# Fitting a helical minibinder to a bacterial response regulator receiver protein

A protein surface that mixes aromatic rings with amides and an acid poses a double problem. A binder must cover the rings with nonpolar groups of suitable shape, while offering partners to the polar groups it takes from water. The target here, a bacterial response regulator receiver protein, presents such a surface to a 63-residue minibinder.

Target sequence: MGGVNFPVALKKSVFRNRKKKIHMRIMLVEDNDIFRETFKEELLGRLPSMIVKEAANGEEVIQKLNGFAPQIIFMDLNLPGENGFQLTQKIKAQFPNVRIALLTSFDFPECRQAAVQYGAERYFVKDSFSWDEIEEFIKGHSA

Starting binder: MSPEKLAQIIELLIDVGLEKNPKLKDEAEKELDEILKKGDYDALPDFLEYVRKIVREELKKQQ

Structure prediction before any mutation:
Amino acid sequence: MGGVNFPVALKKSVFRNRKKKIHMRIMLVEDNDIFRETFKEELLGRLPSMIVKEAANGEEVIQKLNGFAPQIIFMDLNLPGENGFQLTQKIKAQFPNVRIALLTSFDFPECRQAAVQYGAERYFVKDSFSWDEIEEFIKGHSA
Amino acid sequence: MSPEKLAQIIELLIDVGLEKNPKLKDEAEKELDEILKKGDYDALPDFLEYVRKIVREELKKQQ
Repeated sequence: MGGVNFPVALKKSVFRNRKKKIHMRIMLVEDNDIFRETFKEELLGRLPSMIVKEAANGEEVIQKLNGFAPQIIFMDLNLPGENGFQLTQKIKAQFPNVRIALLTSFDFPECRQAAVQYGAERYFVKDSFSWDEIEEFIKGHSA
Repeated sequence: MSPEKLAQIIELLIDVGLEKNPKLKDEAEKELDEILKKGDYDALPDFLEYVRKIVREELKKQQ
């Protein structure tokens, strides 16, 4: 739930809202086709109401941001061109309400600390994350 | 970890961890470039640990 104050009509329309499950728009930024496809398939298997758009590099992210308007981005650190920290900072500067989680093969405390500085909300390591943690992040609210 | 992966993480740490110390960043970049130019890949693990140490120190200053 992103907004704190919905119009009164929305709150009184519980019956109609029951059919409008939240269809969160998620962007998955990853240049490895196999990992990207596998993650997307598992995500949609667990949360079939999600709408997922893929990007393989920073240029694709920028091209797709306005049209897709993601609420959540899963961002790899190791991308061709601009790295995931640089992209995170750029995106948060223009779209401060987008929630960004890093999803990376690098598990270094220094990277985790830098993630906070660059505006990432969470840090997931590809070979050790749990799907429970991913789902909790998706269900959470921005601060 | 392969020499390619080591170079990637070293570059990443230098780029984000030393951003606010341009002199130290430049020195670390030049050292990495020298290691790679010479093909001295056996030096990369020790250099990673050095870069991690100085990045950790720089990140503490950013409060």

All structures and outcomes described here are computed, and none comes from an experiment.

Initially, the binder's first helix lies against the target's Leu77, Asn78, Asn83, Phe85, Gln86, Phe106, Phe108, Ala114 and Tyr118. Its third helix meets the target's Phe108, Glu110, Gln113 and Gln117. Each variant is made from, and compared with, the best design so far, called the template.

## L13Y

L13Y is expected to be a much weaker binder. Leu13, in the binder's first helix, only grazes the target's Glu110 and Cys111, yet with tyrosine the model finds no reliable placement for the binder. The ring may be too bulky, though the contacts cannot establish this.

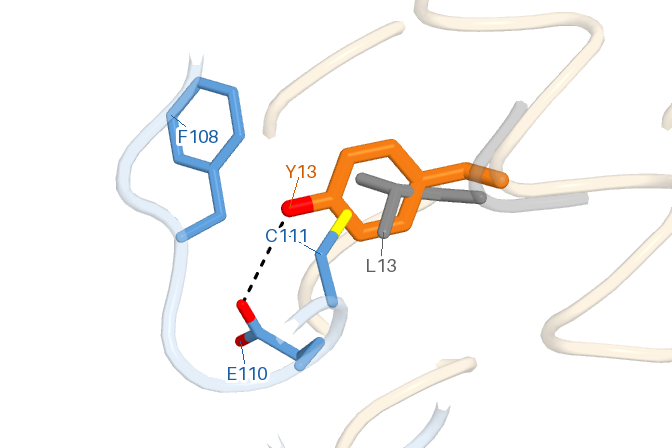
L13Y near the target's Phe108, Glu110 and Cys111, with the old side chain gray, the new one orange and target residues blue. Dashes in these pictures mark polar contacts in a single prediction; the text goes by what most predictions agree on, which may be fewer bonds.

## K5Q/L12I

By the model, K5Q/L12I is more likely to bind, and it becomes the template. In the first helix, Gln5 brushes the target's Phe106, where lysine brushed Ser105 as well. Ile12 keeps leucine's packing against the target's Leu77, Asn83, Phe85 and Phe106. Such similar contacts leave the gain unexplained, and neither change can be credited alone.

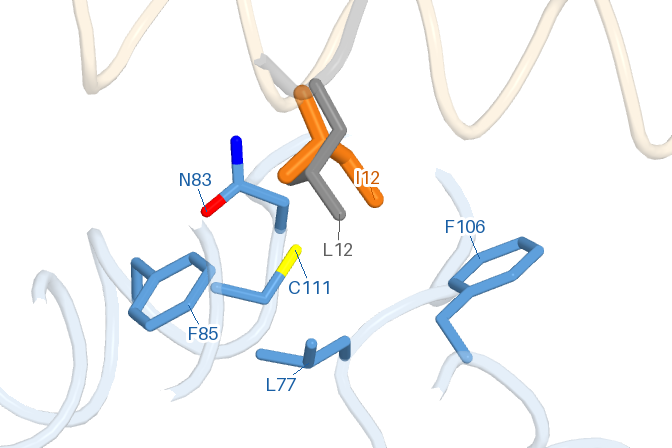
L12I among the target's Leu77, Asn83, Phe85 and Phe106.

## R52Y/Q62M

A much weaker binder is expected from R52Y/Q62M, which has no dependable docked structure. Arg52, in the binder's third helix, packs against the target's Phe108 and Glu110 and forms a salt bridge with the latter; Gln62 hardly reaches the target's Gln117. Losing the charge pair is the likelier cause, although the changes are not separated.

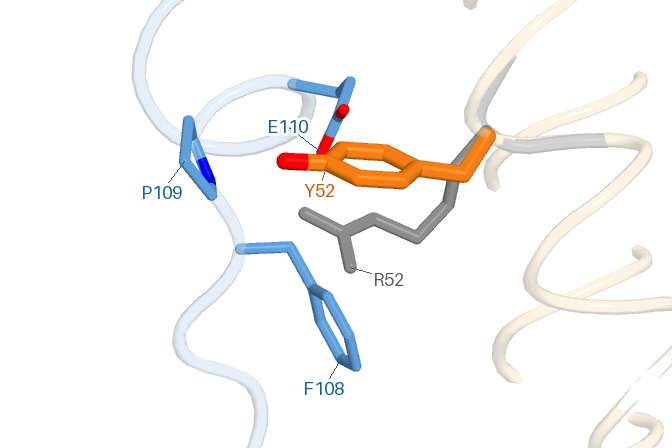
R52Y, laid onto the earlier design's pose, beside the target's Phe108, Pro109 and Glu110.

## R52H

R52H is far less likely to bind, by the model. Histidine still touches the target's Phe108, but this shorter, mostly neutral residue offers Glu110 only a hydrogen bond. The binder's Gln8 gains a hydrogen bond to the backbone of the target's Leu79, while Ile12 loses the target's Phe106 and Asp15 its bonds to Asn83 and Gln86. Arginine's reach and charge apparently help seat the whole binder.

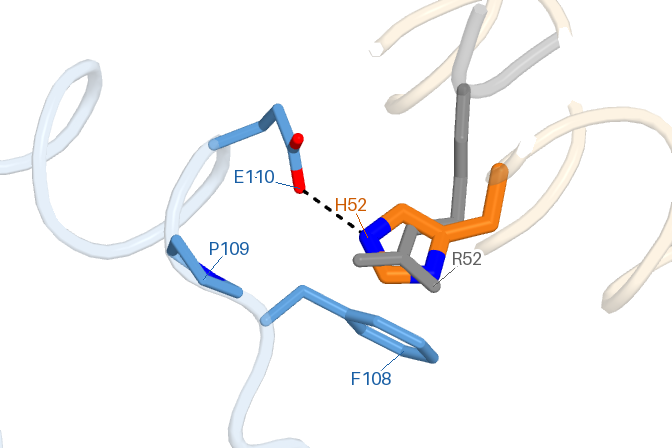
R52H beside the target's Phe108, Pro109 and Glu110.

## D15F

D15F is about as likely to bind as the template, by the model, and is not kept. In the first helix, aspartate's hydrogen bonds to the target's Asn83 and Gln86 give way to phenylalanine packing against Phe85, Gln86 and Tyr118. The binder's Leu13 also settles against the target's Glu110. New nonpolar contact seems to repay the lost bonds.

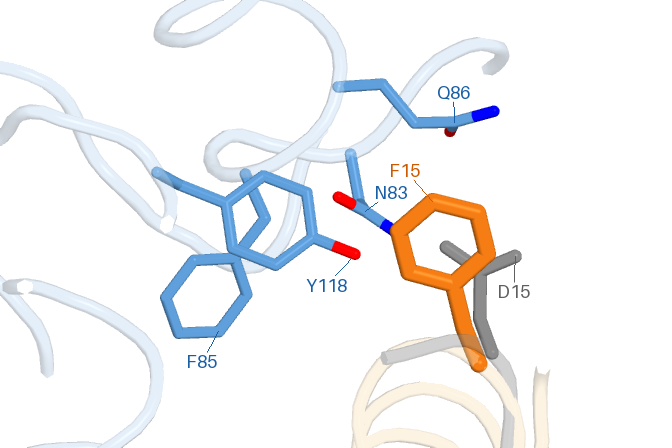
D15F among the target's Asn83, Phe85, Gln86 and Tyr118.

## L13S/Q63R

With L13S/Q63R, the expectation is a much weaker binder, and no convincing complex emerges. The binder's Leu13 and terminal Gln63 made only glancing contacts, the latter with the target's Gln113. Since tyrosine also fares badly at position 13, leucine may support the binder's own helical packing, although Q63R could contribute here.

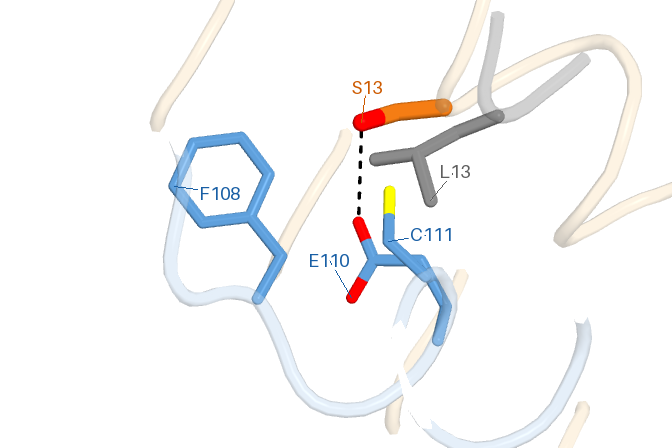
L13S near the target's Phe108, Glu110 and Cys111.

## R52N

The model makes R52N far less likely to bind and cannot place it with confidence. Short and neutral, asparagine can reproduce neither arginine's salt bridge to the target's Glu110 nor its long surface against Phe108. Polarity alone appears insufficient.

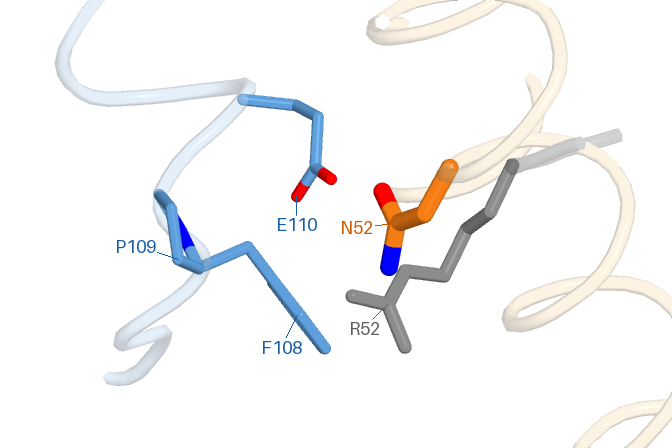
R52N beside the target's Phe108, Pro109 and Glu110.

## Q5N/I12W

Q5N/I12W is expected to bind much more weakly. Asn5 gives up a faint contact with the target's Phe106. Trp12 keeps the target's Leu77 and Phe106 but trades Asn83 and Phe85 for Ser105, Phe108 and Cys111. Hydrogen bonds from the binder's Gln8, Asp15 and Glu19 to the target's Asn78, Asn83 and Tyr118, respectively, disappear. The large indole plausibly displaces the first helix.

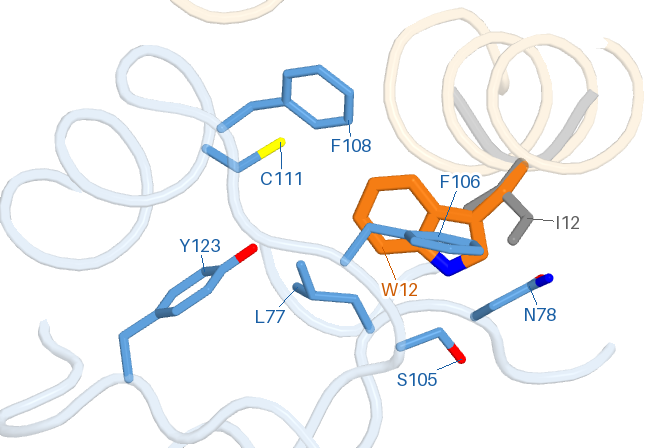
I12W, with the old binder laid onto the new pose, near the target's Leu77, Ser105, Phe106, Phe108 and Cys111.

## R52P

R52P, too, is expected to be a far weaker binder, with no trustworthy bound arrangement. Proline removes the charge that paired with the target's Glu110 and the long chain that lay against Phe108. Lacking a backbone amide hydrogen, it may also distort the third helix.

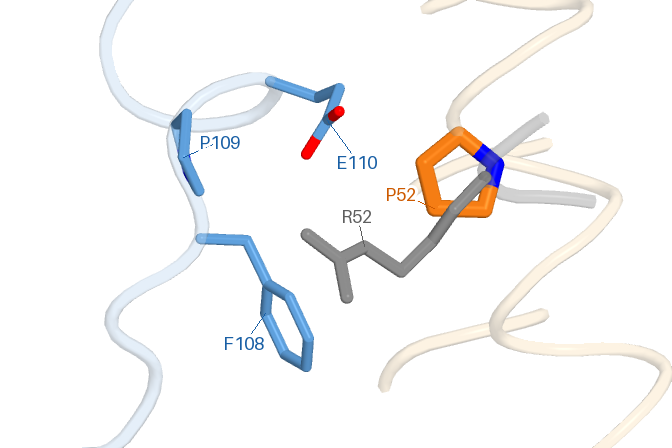
R52P beside the target's Phe108, Pro109 and Glu110.

## I9Y/E19I

I9Y/E19I is less likely to bind, by the model. Ile9, in the first helix, spans the target's Phe106 and Phe108, whereas tyrosine meets only Phe106. In the binder's following loop, Ile19 exchanges glutamate's hydrogen bond to the target's Tyr118 for packing against Phe85, Gln89 and Tyr118.

The binder's Leu13 now packs against the target's Phe106, Glu110 and Cys111, but Ile12 loses the target's Phe85 and Val16 loses Tyr118. The added contacts apparently do not repay the losses, and either change could be responsible.

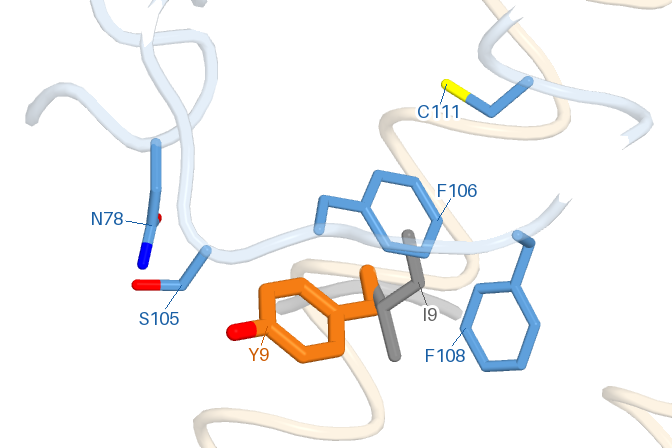
I9Y near the target's Ser105, Phe106 and Phe108.

## L48F

L48F is expected to be neither a stronger nor a weaker binder, so the template stands. Leucine and phenylalanine at this third-helix position both rest on the target's Phe108, but the binder's Arg52 loses that ring in the variant. The larger residue may simply take over some of arginine's packing.

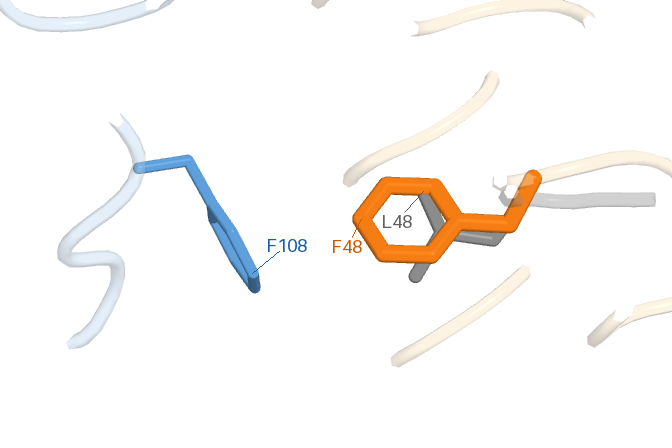
L48F against the target's Phe108.

## I9T/D15E

Binding is far less likely for I9T/D15E, by the model. Thr9 retains the target's Phe106 but not Phe108. Glu15, a methylene longer than aspartate, merely skims the target's Asn83, Gln86 and Tyr118, without the former hydrogen bonds. The binder's Leu48 and Leu59 also part from the target's Phe108 and Gln113, respectively, suggesting that both helices loosen.

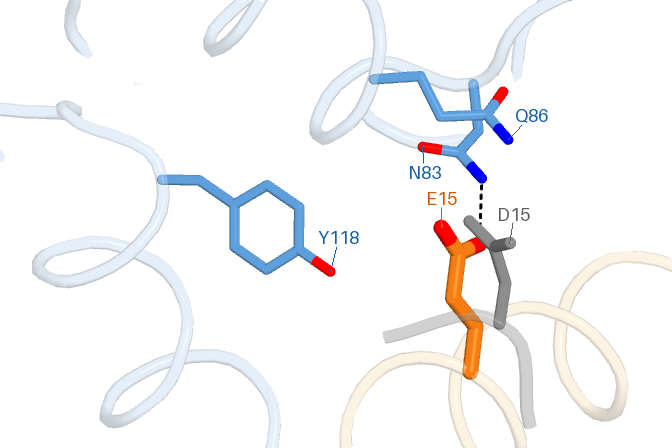
D15E near the target's Asn83, Gln86 and Tyr118.

## M1Q/I12T

M1Q/I12T is expected to be a much weaker binder. The binder's terminal Met1 lay against the target's Phe106, while glutamine finds no lasting partner. Of isoleucine's contacts, Thr12 keeps only the target's Phe85. The binder's Asp15 loses its hydrogen bonds, and Val16 leaves the target's Ala114. Both changes put polar groups where greasy ones met the target, a probable cause of the decline.

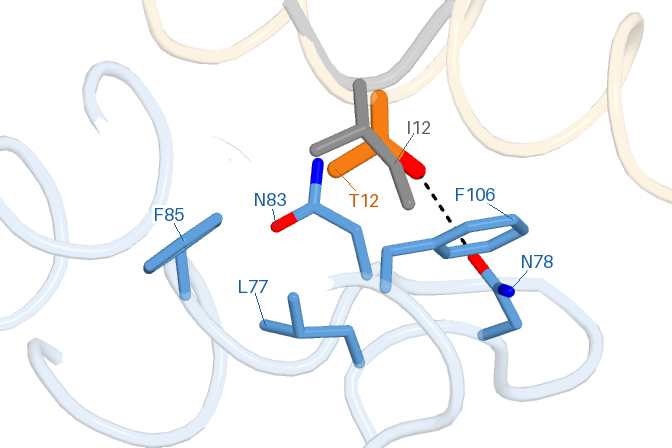
I12T among the target's Leu77, Asn83, Phe85 and Phe106.

## I9Q/D15S

By the model, I9Q/D15S is much less likely to bind. Gln9 still reaches the target's Phe106 and Phe108, but brings an amide to these nonpolar rings. Ser15 bonds to the target's Asn83 and no longer to Gln86. The binder's Gln8 and Glu19 lose their hydrogen bonds, and Val16 loses the target's Ala114. The cost cannot be divided between the changes.

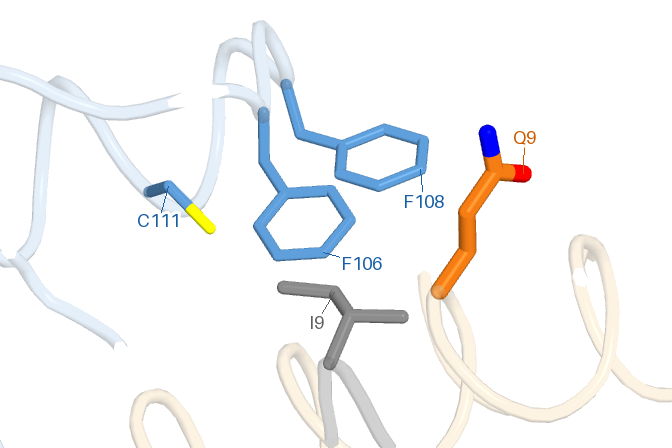
I9Q beside the target's Phe106, Phe108 and Cys111.

## I9T

I9T alone is expected to give a far weaker binder. Threonine touches the target's Phe106 and Phe108 just as isoleucine does, so the partners do not explain the loss. Chemistry may: threonine is smaller and carries a hydroxyl that is costly to bury. This change could by itself account for the outcome of I9T/D15E.

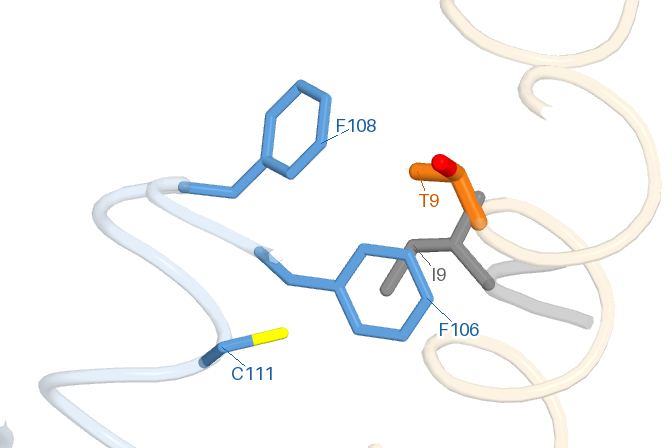
I9T beside the target's Phe106, Phe108 and Cys111.

## Q8E/K53E

A weaker binder is expected from Q8E/K53E. In the first helix, Glu8 preserves glutamine's hydrogen bond to the target's Asn78 but not its packing there, and the binder's Asp15 loses its bond to the target's Gln86. Position 53, in the third helix, has no persistent target contact as lysine or glutamate. Added negative charge may be unwelcome near the target's Glu110, though neither change is isolated.

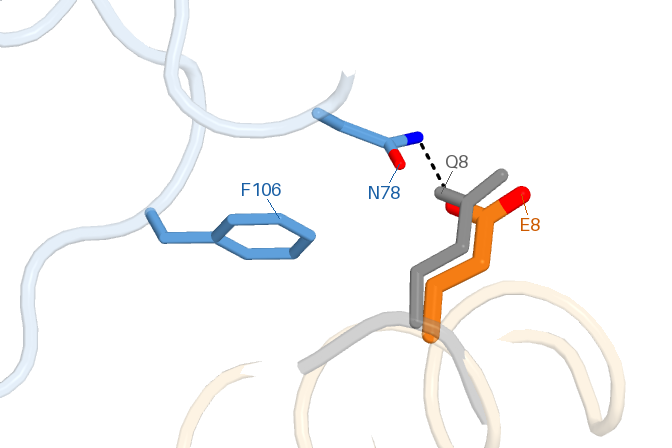
Q8E near the target's Asn78 and Phe106.

## L59M

L59M is expected to be a stronger binder and becomes the template. Near the end of the third helix, the template's leucine packs against only the target's Gln113, whereas methionine also reaches Glu110 and Ala114. Its longer, flexible side chain probably follows this helical surface more closely.

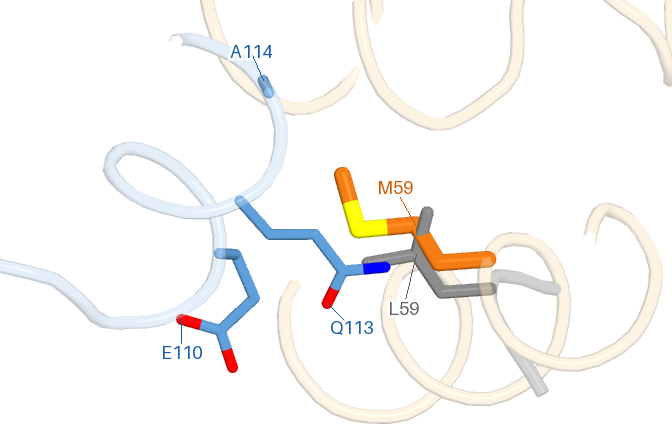
L59M against the target's Glu110, Gln113 and Ala114.

## I12L/R52H

The model finds I12L/R52H far less likely to bind. Leu12 adds the target's Asn83 to the Leu77, Phe85 and Phe106 contacts that isoleucine makes in this template. His52 keeps the target's Phe108 but again reduces the Glu110 salt bridge to a hydrogen bond.

The binder's Leu13 gains the target's Phe108 as Met1 loses it, Asp15 loses its bond to the target's Gln86, and Arg56 stops packing against Glu110. Given its earlier result alone, R52H is the likelier cause.

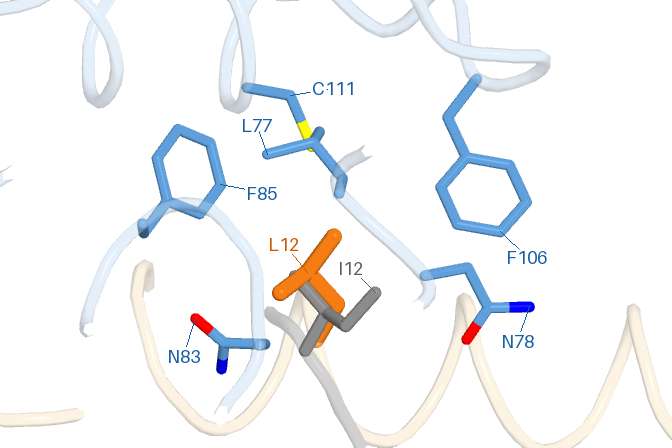
I12L among the target's Leu77, Asn83, Phe85 and Phe106.

## The resulting design

The best design carries K5Q/L12I/L59M. It is expected to be a much stronger binder than the starting design, and its interface is modelled with confidence.

Final binder: MSPEQLAQIIEILIDVGLEKNPKLKDEAEKELDEILKKGDYDALPDFLEYVRKIVREEMKKQQ

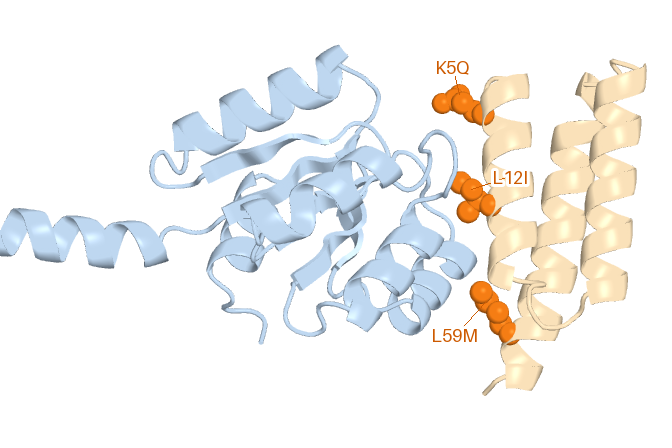
The whole final complex, with the target pale blue, the binder pale orange and side chains that differ from the start as orange spheres.

## What this target wants from a binder

The predictions favor medium-sized aliphatic residues along the binder's first helix: Ile9 on the target's Phe106 and Phe108, Ile12 on Leu77, Phe85 and Phe106, and Val16 on Phe85, Ala114 and Tyr118. The binder's Leu13 is worth preserving despite its slight contact. Around this core, the binder's Gln8, Asp15 and Glu19 hydrogen-bond to the target's Asn78, Asn83, Gln86 and Tyr118, although position 15 also accepts phenylalanine.

On the third helix, the predictions favor Arg52, which joins Arg56 in pairing with the target's Glu110, and a flexible methionine at position 59. Leucine or phenylalanine at position 48 can cover the target's Phe108. The predictions argue against replacing the binder's Arg52 or Leu13, and against polar residues or bulky aromatics at its positions 9 and 12, though much of the evidence for those two positions comes from paired changes.